# Antibody Fv substitutions against a Coriobacteriia plasmid stabilization protein

Target, a plasmid stabilization protein from Coriobacteriia: MGRVMTTLKPVYRPRASYDIESVVAYIGHVLDSPNAARAWYEQMKGAVSLLCQNPDLGRPFEDDRLALKDRRSFLVGKYRLFYSYSADTLTVWRVVHTSQDMDDYALVDLVD

Starting Fv: VH: QVQLQESGAGLVKPSETLSLTCGVAGGSMSNADWSWIRQPPGKGLEWIGEIDEDGGTNYNPSLKSRVTISVDTSKSQFSLKLSSVTAADTAVYYCARKTFDPKTGEYNYYWGQGTLVTVSS VL: DIQMTQSPSILSASVGDRVTITCRASQSKYYPFAWYQQKPGKAPTLVIYDAIILYSGVPSRFSGTESGTEFTLTISSLQPDDFATYYCQQEIKYQITFGQGTKLEIK

Predicted complex (target, then binder):
């Protein structure tokens, strides 16, 4: 029996929404680059849309500090999107710049 | 379609400065990192550094004291200067463009053809 | 601080073989990681990016996997066009490091 393609519905955790808003505000306000901020936001939305259509595209993310085994990550330009998915939803947990270490503080929002 | 072309002197004397330019055609310099990578004859690849369109740079720590990478967006070019060269700096030098395409999810590296620079008296 | 060990240095194989090239990194399951192919006299070309994603236009016989700090490139059925040198690459904290290379030769 062939698989029917199912588009997942994106759900953003509060910290993920804050991450995205912080990047947009930084680019648009601090760097005074509103066109670049808009472009970045569209890149992020495009990536989430792509994952909603094909959620296995991202790398499985496993870390000894994280008991959960269903987290994945996807590279979006200079940012890494952390997510998980179920039968009908894709949950976005964090959006983190690739230069940042995933220390204990950064990982805390991947478990709740 | 972006095309990259390295240019500069193919022979440099010891203690002098190696200088290369990468011309960028067929695309914007925006939203990309522009890299220099070298490969000594018969050896592996060594990343030299990169620059973004705003002039932000990151350099290989082993080369940082001798390397300058710069960008001129009005000419669609970026450049490499490596000071105080020795025979160990003889290599094929590549420029490369690193971008992300959000529509396809592809991470694109486009390399130039490379240019040999020989350091010799 | 940043260490990558690529093995084997030379791999002899025949057309049709399944081959595996390994790169062991000292750190990190979430930093960008890529595999490149280089033919003599040519610039490297991207095969796999972000450890597991096949670059557009690369034949499906190529695949990338990761387990812990071990990254693999697999060619499921070797073709004549696949004899080349392969490099792994990782980016950690604005530093890009290449593996030493694996020369894949015809047996």
């Amino acid at each position: 029996m062939g698989r029917v393609m199912t588009t997942l519905k994106p759900v953003y955790r509060p910290r993920a929404s804050y991450d995205i808003e912080s990047v947009v505000a930084y680019i648009g306000h601090v760097l005074d680059s509103p066109n670049a901020a808009r472009a970045w936001y569209e890149q992020m939305k495009g990536a989430v849309s792509l994952l909603c259509q094909n959620p296995d595209l991202g790398r499985p993310f496993e870390d000894d500090r994280l008991a959960l085994k269903d987290r994945r990550s996807f590279l979006v330009g200079k940012y890494r999107l952390f997510y998980s998915y179920s039968a009908d939803t894709l949950t976005v947990w964090r959006v983190v710049h690739t230069s940042q270490d995933m220390d204990d503080y950064a990982l805390v929002d991947l478990v709740d | 379609q972006v095309q990259l072309q390295e240019s500069g002197a193919g022979l440099v004397k010891p203690s002098e400065t190696l200088s290369l330019t990468c011309g960028v055609a067929g695309g914007s310099m925006s939203n990309a990192d522009w890299s220099w990578i070298r490969q000594p004859p018969g050896k592996g690849l060594e990343w030299i550094g990169e620059i973004d369109e705003d002039g932000g740079t990151n350099y290989n720590p082993s080369l940082k004291s001798r390397v300058t990478i710069s960008v001129d967006t009005s000419k669609s070019q970026f450049s490499l200067k490596l000071s105080s060269v020795t025979a160990a700096d003889t290599a094929v030098y590549y420029c490369a463009r690193k971008t992300f395409d959000p529509k396809t999810g592809e991470y694109n590296y486009y390399w130039g053809q490379g240019t040999l620079v020989t350091v010799s008296s | 601080d940043i260490q990558m060990t690529q093995s084997p240095s030379i791999l002899s194989a025949s057309v049709g073989d399944r081959v595996t090239i390994t790169c062991r990194a000292s750190q990190s399951k979430y930093y960008p990681f890529a595999w490149y192919q280089q033919k003599p006299g040519k610039a490297p070309t991207l095969v796999i990016y972000d450890a597991i994603i096949l670059y557009s236009g690369v034949p499906s016989r190529f695949s990338g996997t990761e387990s812990g700090t071990e990254f693999t490139l697999t060619i499921s059925s070797l073709q004549p066009d696949d004899f080349a040198t392969y490099y792994c690459q990782q980016e950690i904290k604005y530093q890009i490091t290449f593996g030493q290379g694996t020369k894949l030769e015809i047996k």

Residues were numbered sequentially along each chain; binder residues are marked VH or VL, and all others belong to the target. Structures and binding changes alike were predicted computationally, and none was measured experimentally.

In the starting model, VH lay against target Q43 and the stretch from L75 to K78. VL met the basic R59 and R80, the hydrophobic F61, F74 and L75, and a loop carrying the acidic D101.

## CDR-L1 and the VH loops

The first candidate combined VH G56V, at a position without steady target contact, with VL P32E, replacing a proline that rested on L75. Applied to the starting design, the pair was predicted to favor binding and was carried forward. VL E32 lay against T98 and VL Y30 gained a hydrogen bond to S73, while VH V56 made no lasting contact. CDR-L1 may have settled more favorably, but neither substitution was isolated.

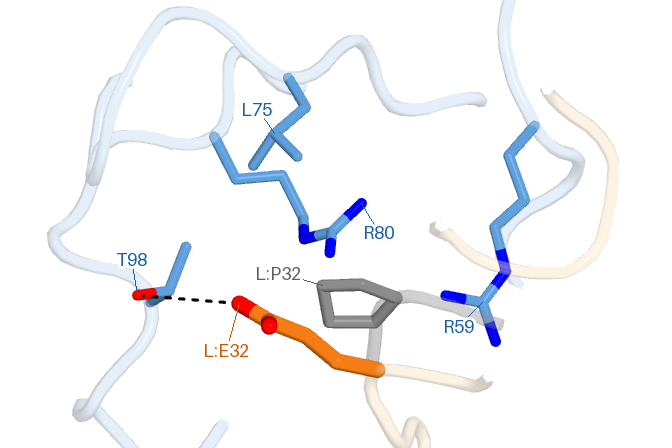
VL P32E with target R59, L75, R80 and T98, showing the old side chain in gray, the new one in orange and target residues in blue. The close-ups each come from a single predicted structure, whose polar contacts are dashed; the discussion ignores those that don't recur across predictions.

VH K103R changed a lysine that grazed A39 and Q43, and VL Y31G a tyrosine whose backbone hydrogen-bonded to R59. Under the pair, the interface was expected to become much weaker. No reliable binding geometry emerged, so contacts could not explain the loss, although glycine may have loosened CDR-L1.

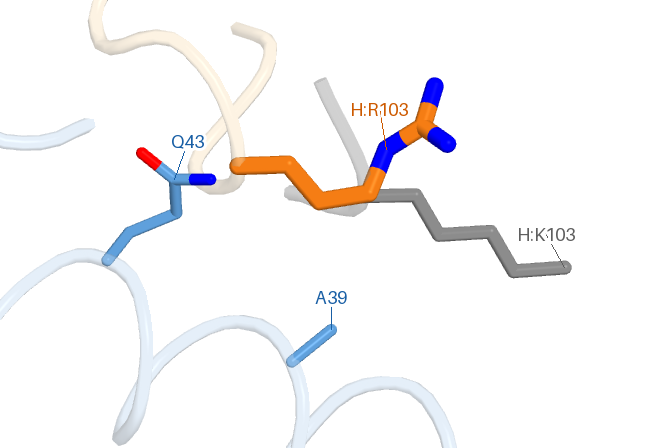
VH K103R, overlaid on the earlier pose, with target A39 and Q43.

VL E32Y alone replaced the glutamate lying against T98. The computed result was a large setback. The Fv could not be placed with confidence, possibly because the aromatic ring was too bulky for this position.

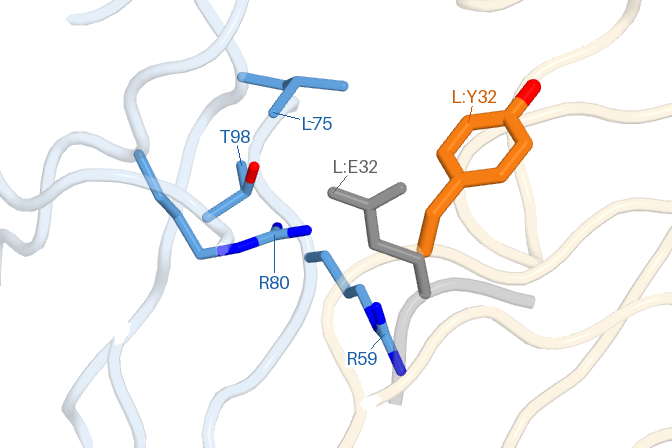
VL E32Y, overlaid on the earlier pose, with target R59, L75, R80 and T98.

## CDR-H2, CDR-L3 and neighboring loops

The next candidate carried VH D54P, VL I92Y and VL Y94G. The aspartate had hydrogen-bonded to target Y26, the isoleucine had no steady partner, and the tyrosine had rested on S99. Applied to the best design so far, the set favored binding in the model and was retained.

The pose shifted. VH P54 met L31 and A36, VH V56 reached L31, and VH E50 replaced VH D33 in the salt bridge to K78. VL Y92 hydrogen-bonded to D101, D103 and nearby backbone, while VL G94 only brushed T98 and S99. Nonpolar contact with the helices and a hydrogen-bond donor for the acidic loop could both have contributed.

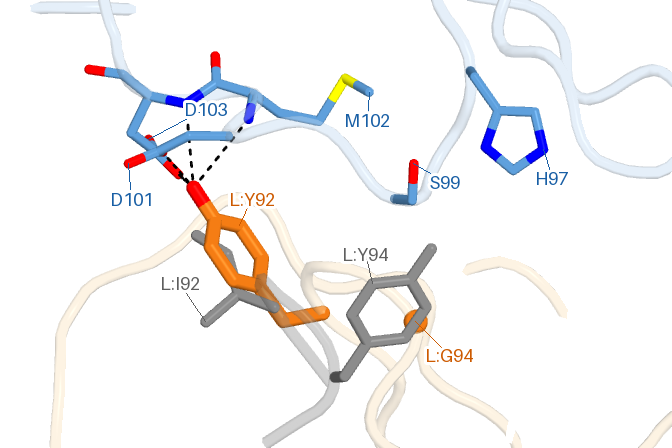
VL I92Y and VL Y94G with target H97, S99, D101, M102 and D103.

VH Y107D and VL K29P replaced residues in marginal contact with L75 and D103, respectively. The modelled interface became far weaker, and no dependable pose was found. A charge beside hydrophobic L75 or a proline constraining CDR-L1 might have been responsible.

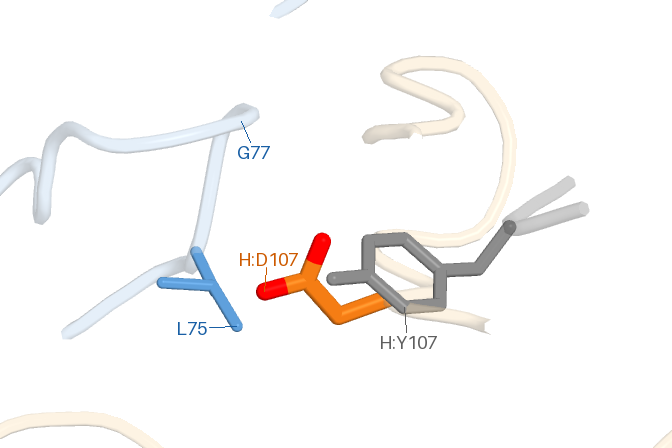
VH Y107D, overlaid on the earlier pose, with target L75 and G77.

VH P54F, VL Y31S and VL I52V altered the proline on L31 and A36 and the tyrosine and isoleucine contacting R59. In sum, they were a large predicted setback. VH F54 additionally reached I27 and W40, but the smaller VL residues scarcely met R59. Added helix contact apparently did not offset a looser fit around that arginine.

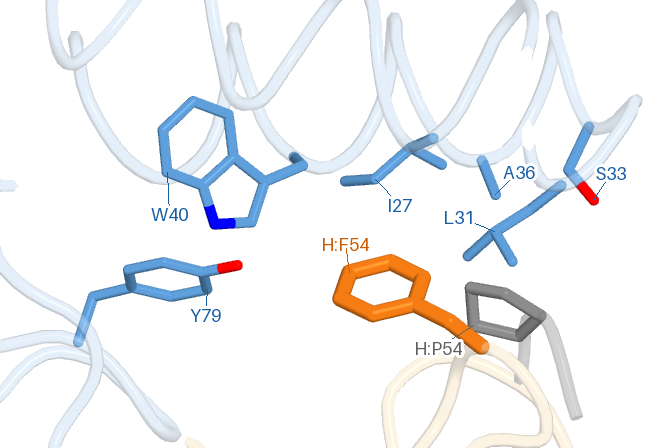
VH P54F with target I27, L31, A36 and W40.

VH P54Y changed the same proline, while VL Y92K replaced the tyrosine bonded to D101 and D103. Together they were predicted to disfavor binding strongly. VH Y54 covered I27, L31 and A36, but VL K92 found no stable partner. This suggested that positive charge was no substitute for the ring and hydroxyl, although bulk at VH 54 may also have hurt.

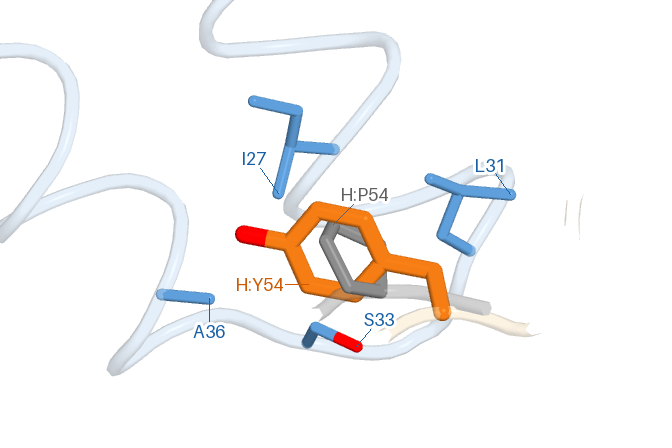
VH P54Y with target I27, L31, S33 and A36.

VL Y30I removed a tyrosine that sat among R59, F61, R80 and M102 and hydrogen-bonded to S73 and the P60 backbone. Under this substitution, a much weaker interface was expected. Isoleucine held no steady contact, and VL Y31 and VL Y92 also lost interactions. A short, branched side chain probably could not match a flat ring bearing a polar group.

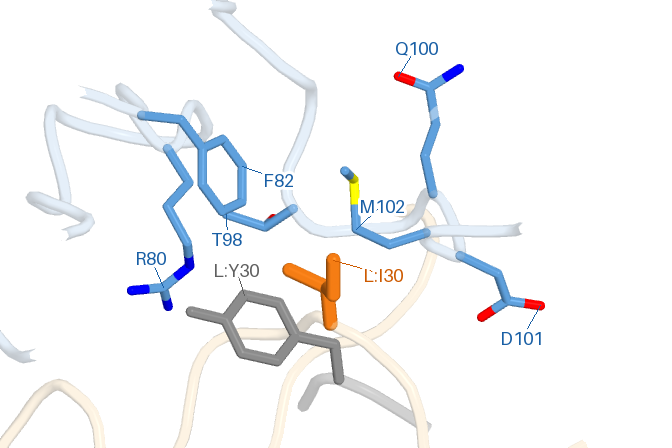
VL Y30I with target R80, F82, D101 and M102, the earlier binder overlaid on the new pose.

VH P54D, VH V56G and VL G94Y restored starting residues where both VH positions had touched L31 and the glycine had skimmed T98 and S99. The reversion amounted to a predicted setback. The pose moved, restoring hydrogen bonds to Y26 and S99 but giving up the L31 contacts and the VH E50 salt bridge. The arrangement covering L31 therefore seemed preferable, although no single reversion could be blamed.

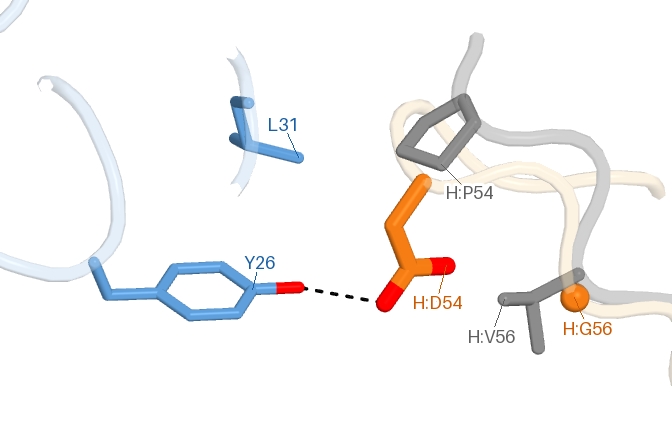
VH P54D and VH V56G with target Y26 and L31, the earlier binder overlaid on the new pose.

## CDR-H3 and the target helices

VH E53K, VH P54A and VH F100L came together. The glutamate had touched A36, and the proline L31 and A36; the phenylalanine had lain on F74 and V76, its backbone bonded to Q43. Applied to the best design so far, they strongly disfavored binding in the prediction. VH K53 had no steady contact, VH A54 hardly reached L31, and VH L100 met only Q43. Lost nonpolar packing in both loops was a plausible cause.

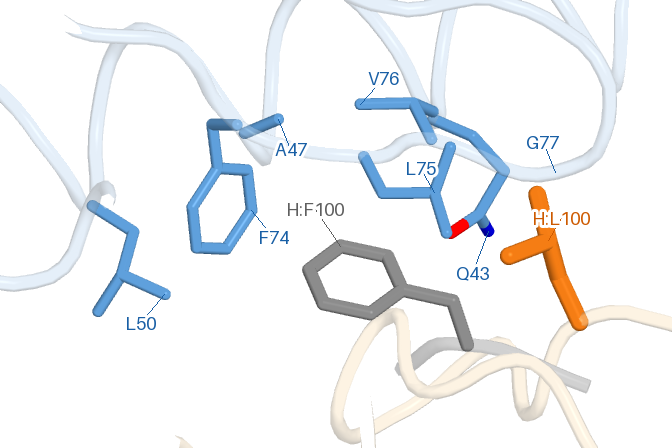
VH F100L with target Q43, A47, F74 and V76.

VH F100N changed that phenylalanine alone. The computed interface became far weaker. Asparagine hydrogen-bonded to the L75 and G77 backbone and still touched V76, but lost F74. The new polar bonds apparently could not replace an aromatic ring on this hydrophobic patch.

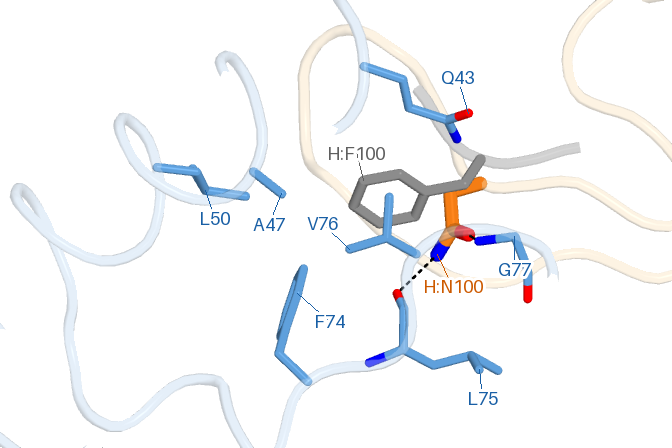
VH F100N with target Q43, F74, L75, V76 and G77.

## The basic patch and the acidic loop

VL E32L and VL I53F replaced a glutamate now resting on L75 and an isoleucine at the edge of L57. The predicted outcome was a large setback. VL L32 touched L75 and T98, and VL F53 met R59, but VL Y30 lost its hydrogen bonds to P60 and S73. The added hydrophobic groups may have unseated that tyrosine.

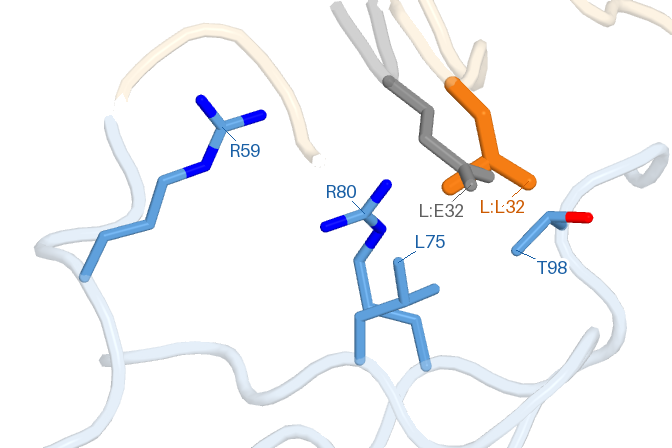
VL E32L with target R59, L75, R80 and T98.

VL Y30H exchanged the tyrosine lodged among R59, F61, S73, R80 and M102. It was predicted to be roughly binding-neutral and was not adopted. Histidine kept the F61 contact and the backbone bond to D103, and added a hydrogen bond to D63. Unlike isoleucine, a polar aromatic ring seemed able to compensate for the contacts it gave up.

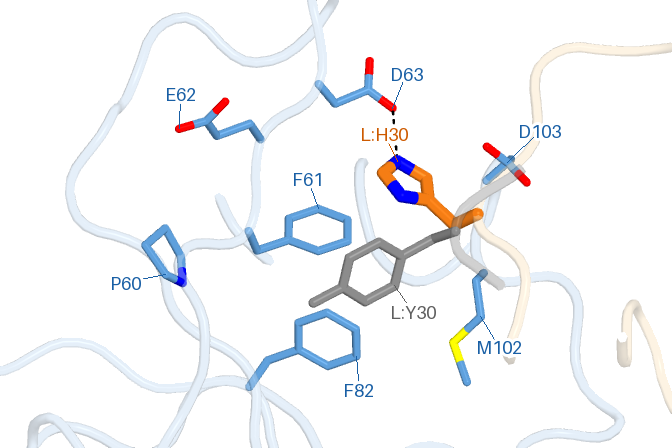
VL Y30H with target F61, D63, M102 and D103.

VH E53L replaced the glutamate on A36, and VL K93Y a lysine that lay along S99 and D101 and shared a backbone hydrogen bond with T98. Under the pair, the interface was expected to weaken greatly. The pose was too uncertain to show why, although removing a positive charge near D101 may have mattered.

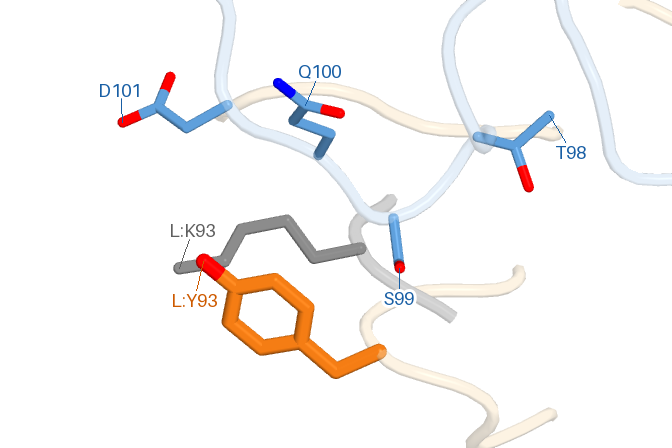
VL K93Y with target T98, S99, Q100 and D101.

VL D50R reversed the charge of an aspartate that touched L75 and formed salt bridges with R59 and R80. This was a major setback in the model. Arginine reached F74 and the L75 backbone, but the salt bridges disappeared, and repulsion from the target arginines probably added to the cost.

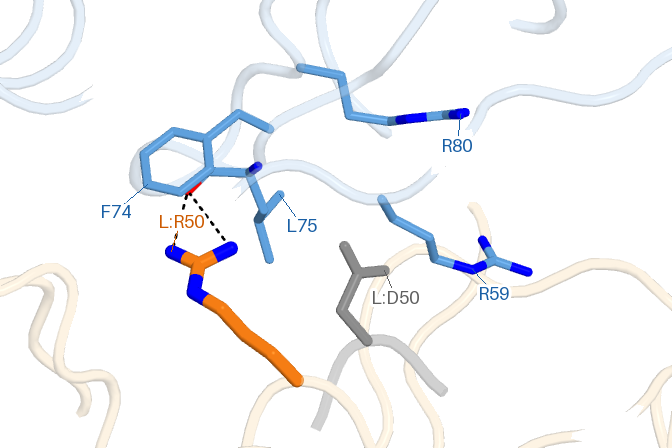
VL D50R with target R59, F74, L75 and R80.

## CDR-H1 and other loop positions

VH W34L replaced a tryptophan with no steady target contact. Applied to the best design so far, it was predicted to favor binding and was kept. Leucine also stayed off the target, but VH Y107 gained a hydrogen bond to the V76 backbone, and VL E91 and VL G94 bonded to T98. The effect was presumably indirect, perhaps through repacking beneath the VH loops.

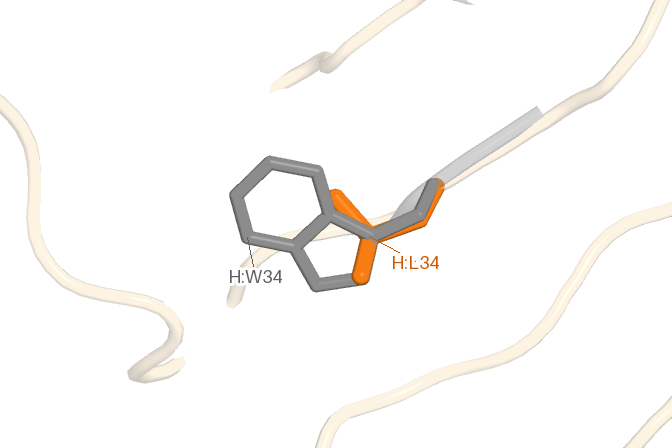
VH W34L, with no target residue near enough to be drawn.

VH M29I, VH E53R and VL Y30H replaced, respectively, a methionine without steady contact, a glutamate grazing A36, and the tyrosine beside F61 and S73. With these substitutions, the predicted interface became weaker. VL H30 again bonded to D63, neither new VH residue engaged the target, and VH N31 lost A39 and Q43. Because the histidine had been neutral in the earlier background, the VH substitutions were the likelier cause.

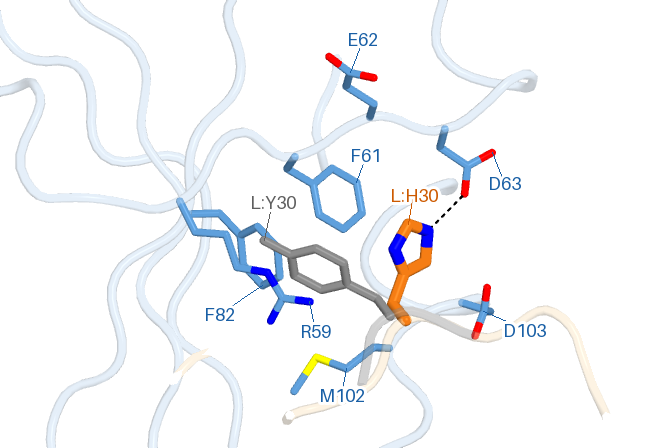
VL Y30H with target R59, F61, D63, M102 and D103.

## The whole interface

The best design overall carried VH W34L, VH D54P, VH G56V, VL P32E, VL I92Y and VL Y94G. It had a confidently modelled interface and was predicted to bind far better than the starting Fv.

Final Fv: VH: QVQLQESGAGLVKPSETLSLTCGVAGGSMSNADLSWIRQPPGKGLEWIGEIDEPGVTNYNPSLKSRVTISVDTSKSQFSLKLSSVTAADTAVYYCARKTFDPKTGEYNYYWGQGTLVTVSS VL: DIQMTQSPSILSASVGDRVTITCRASQSKYYEFAWYQQKPGKAPTLVIYDAIILYSGVPSRFSGTESGTEFTLTISSLQPDDFATYYCQQEYKGQITFGQGTKLEIK

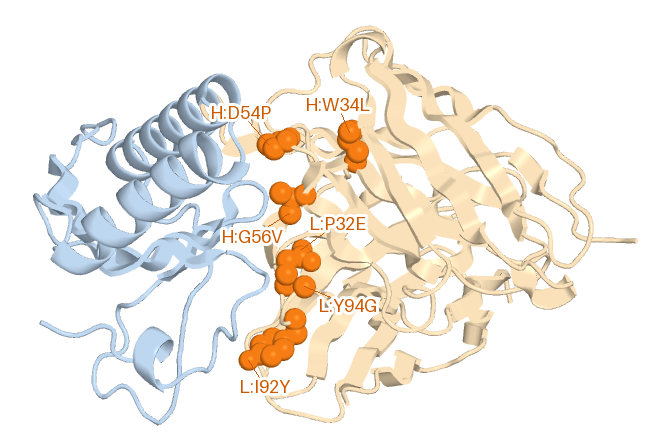
The final complex, with the target in pale blue, the binder in pale orange and side chains that differ from the start as orange spheres.

The predictions favored a binder built around aromatic anchors and matched charges. The clearest preferences, from single substitutions, were a polar aromatic at VL 30 beside F61, phenylalanine at VH 100 on F74 and V76, and an acid at VL 50 facing R59 and R80. Leucine at VH 34 helped without direct contact.

Combined substitutions supported, less directly, tyrosine at VL 92 against D101 and D103, glutamate at VL 32, glycine at VL 94, and compact nonpolar proline and valine at VH 54 and VH 56 over L31. The predictions argued against positive charge at VL 50, tyrosine at VL 32, and nonaromatic replacements at VL 30 or VH 100. Large rings at VH 54 and replacements of VH E53 appeared only in unfavorable combinations, so they warranted caution, though their individual effects remained unresolved.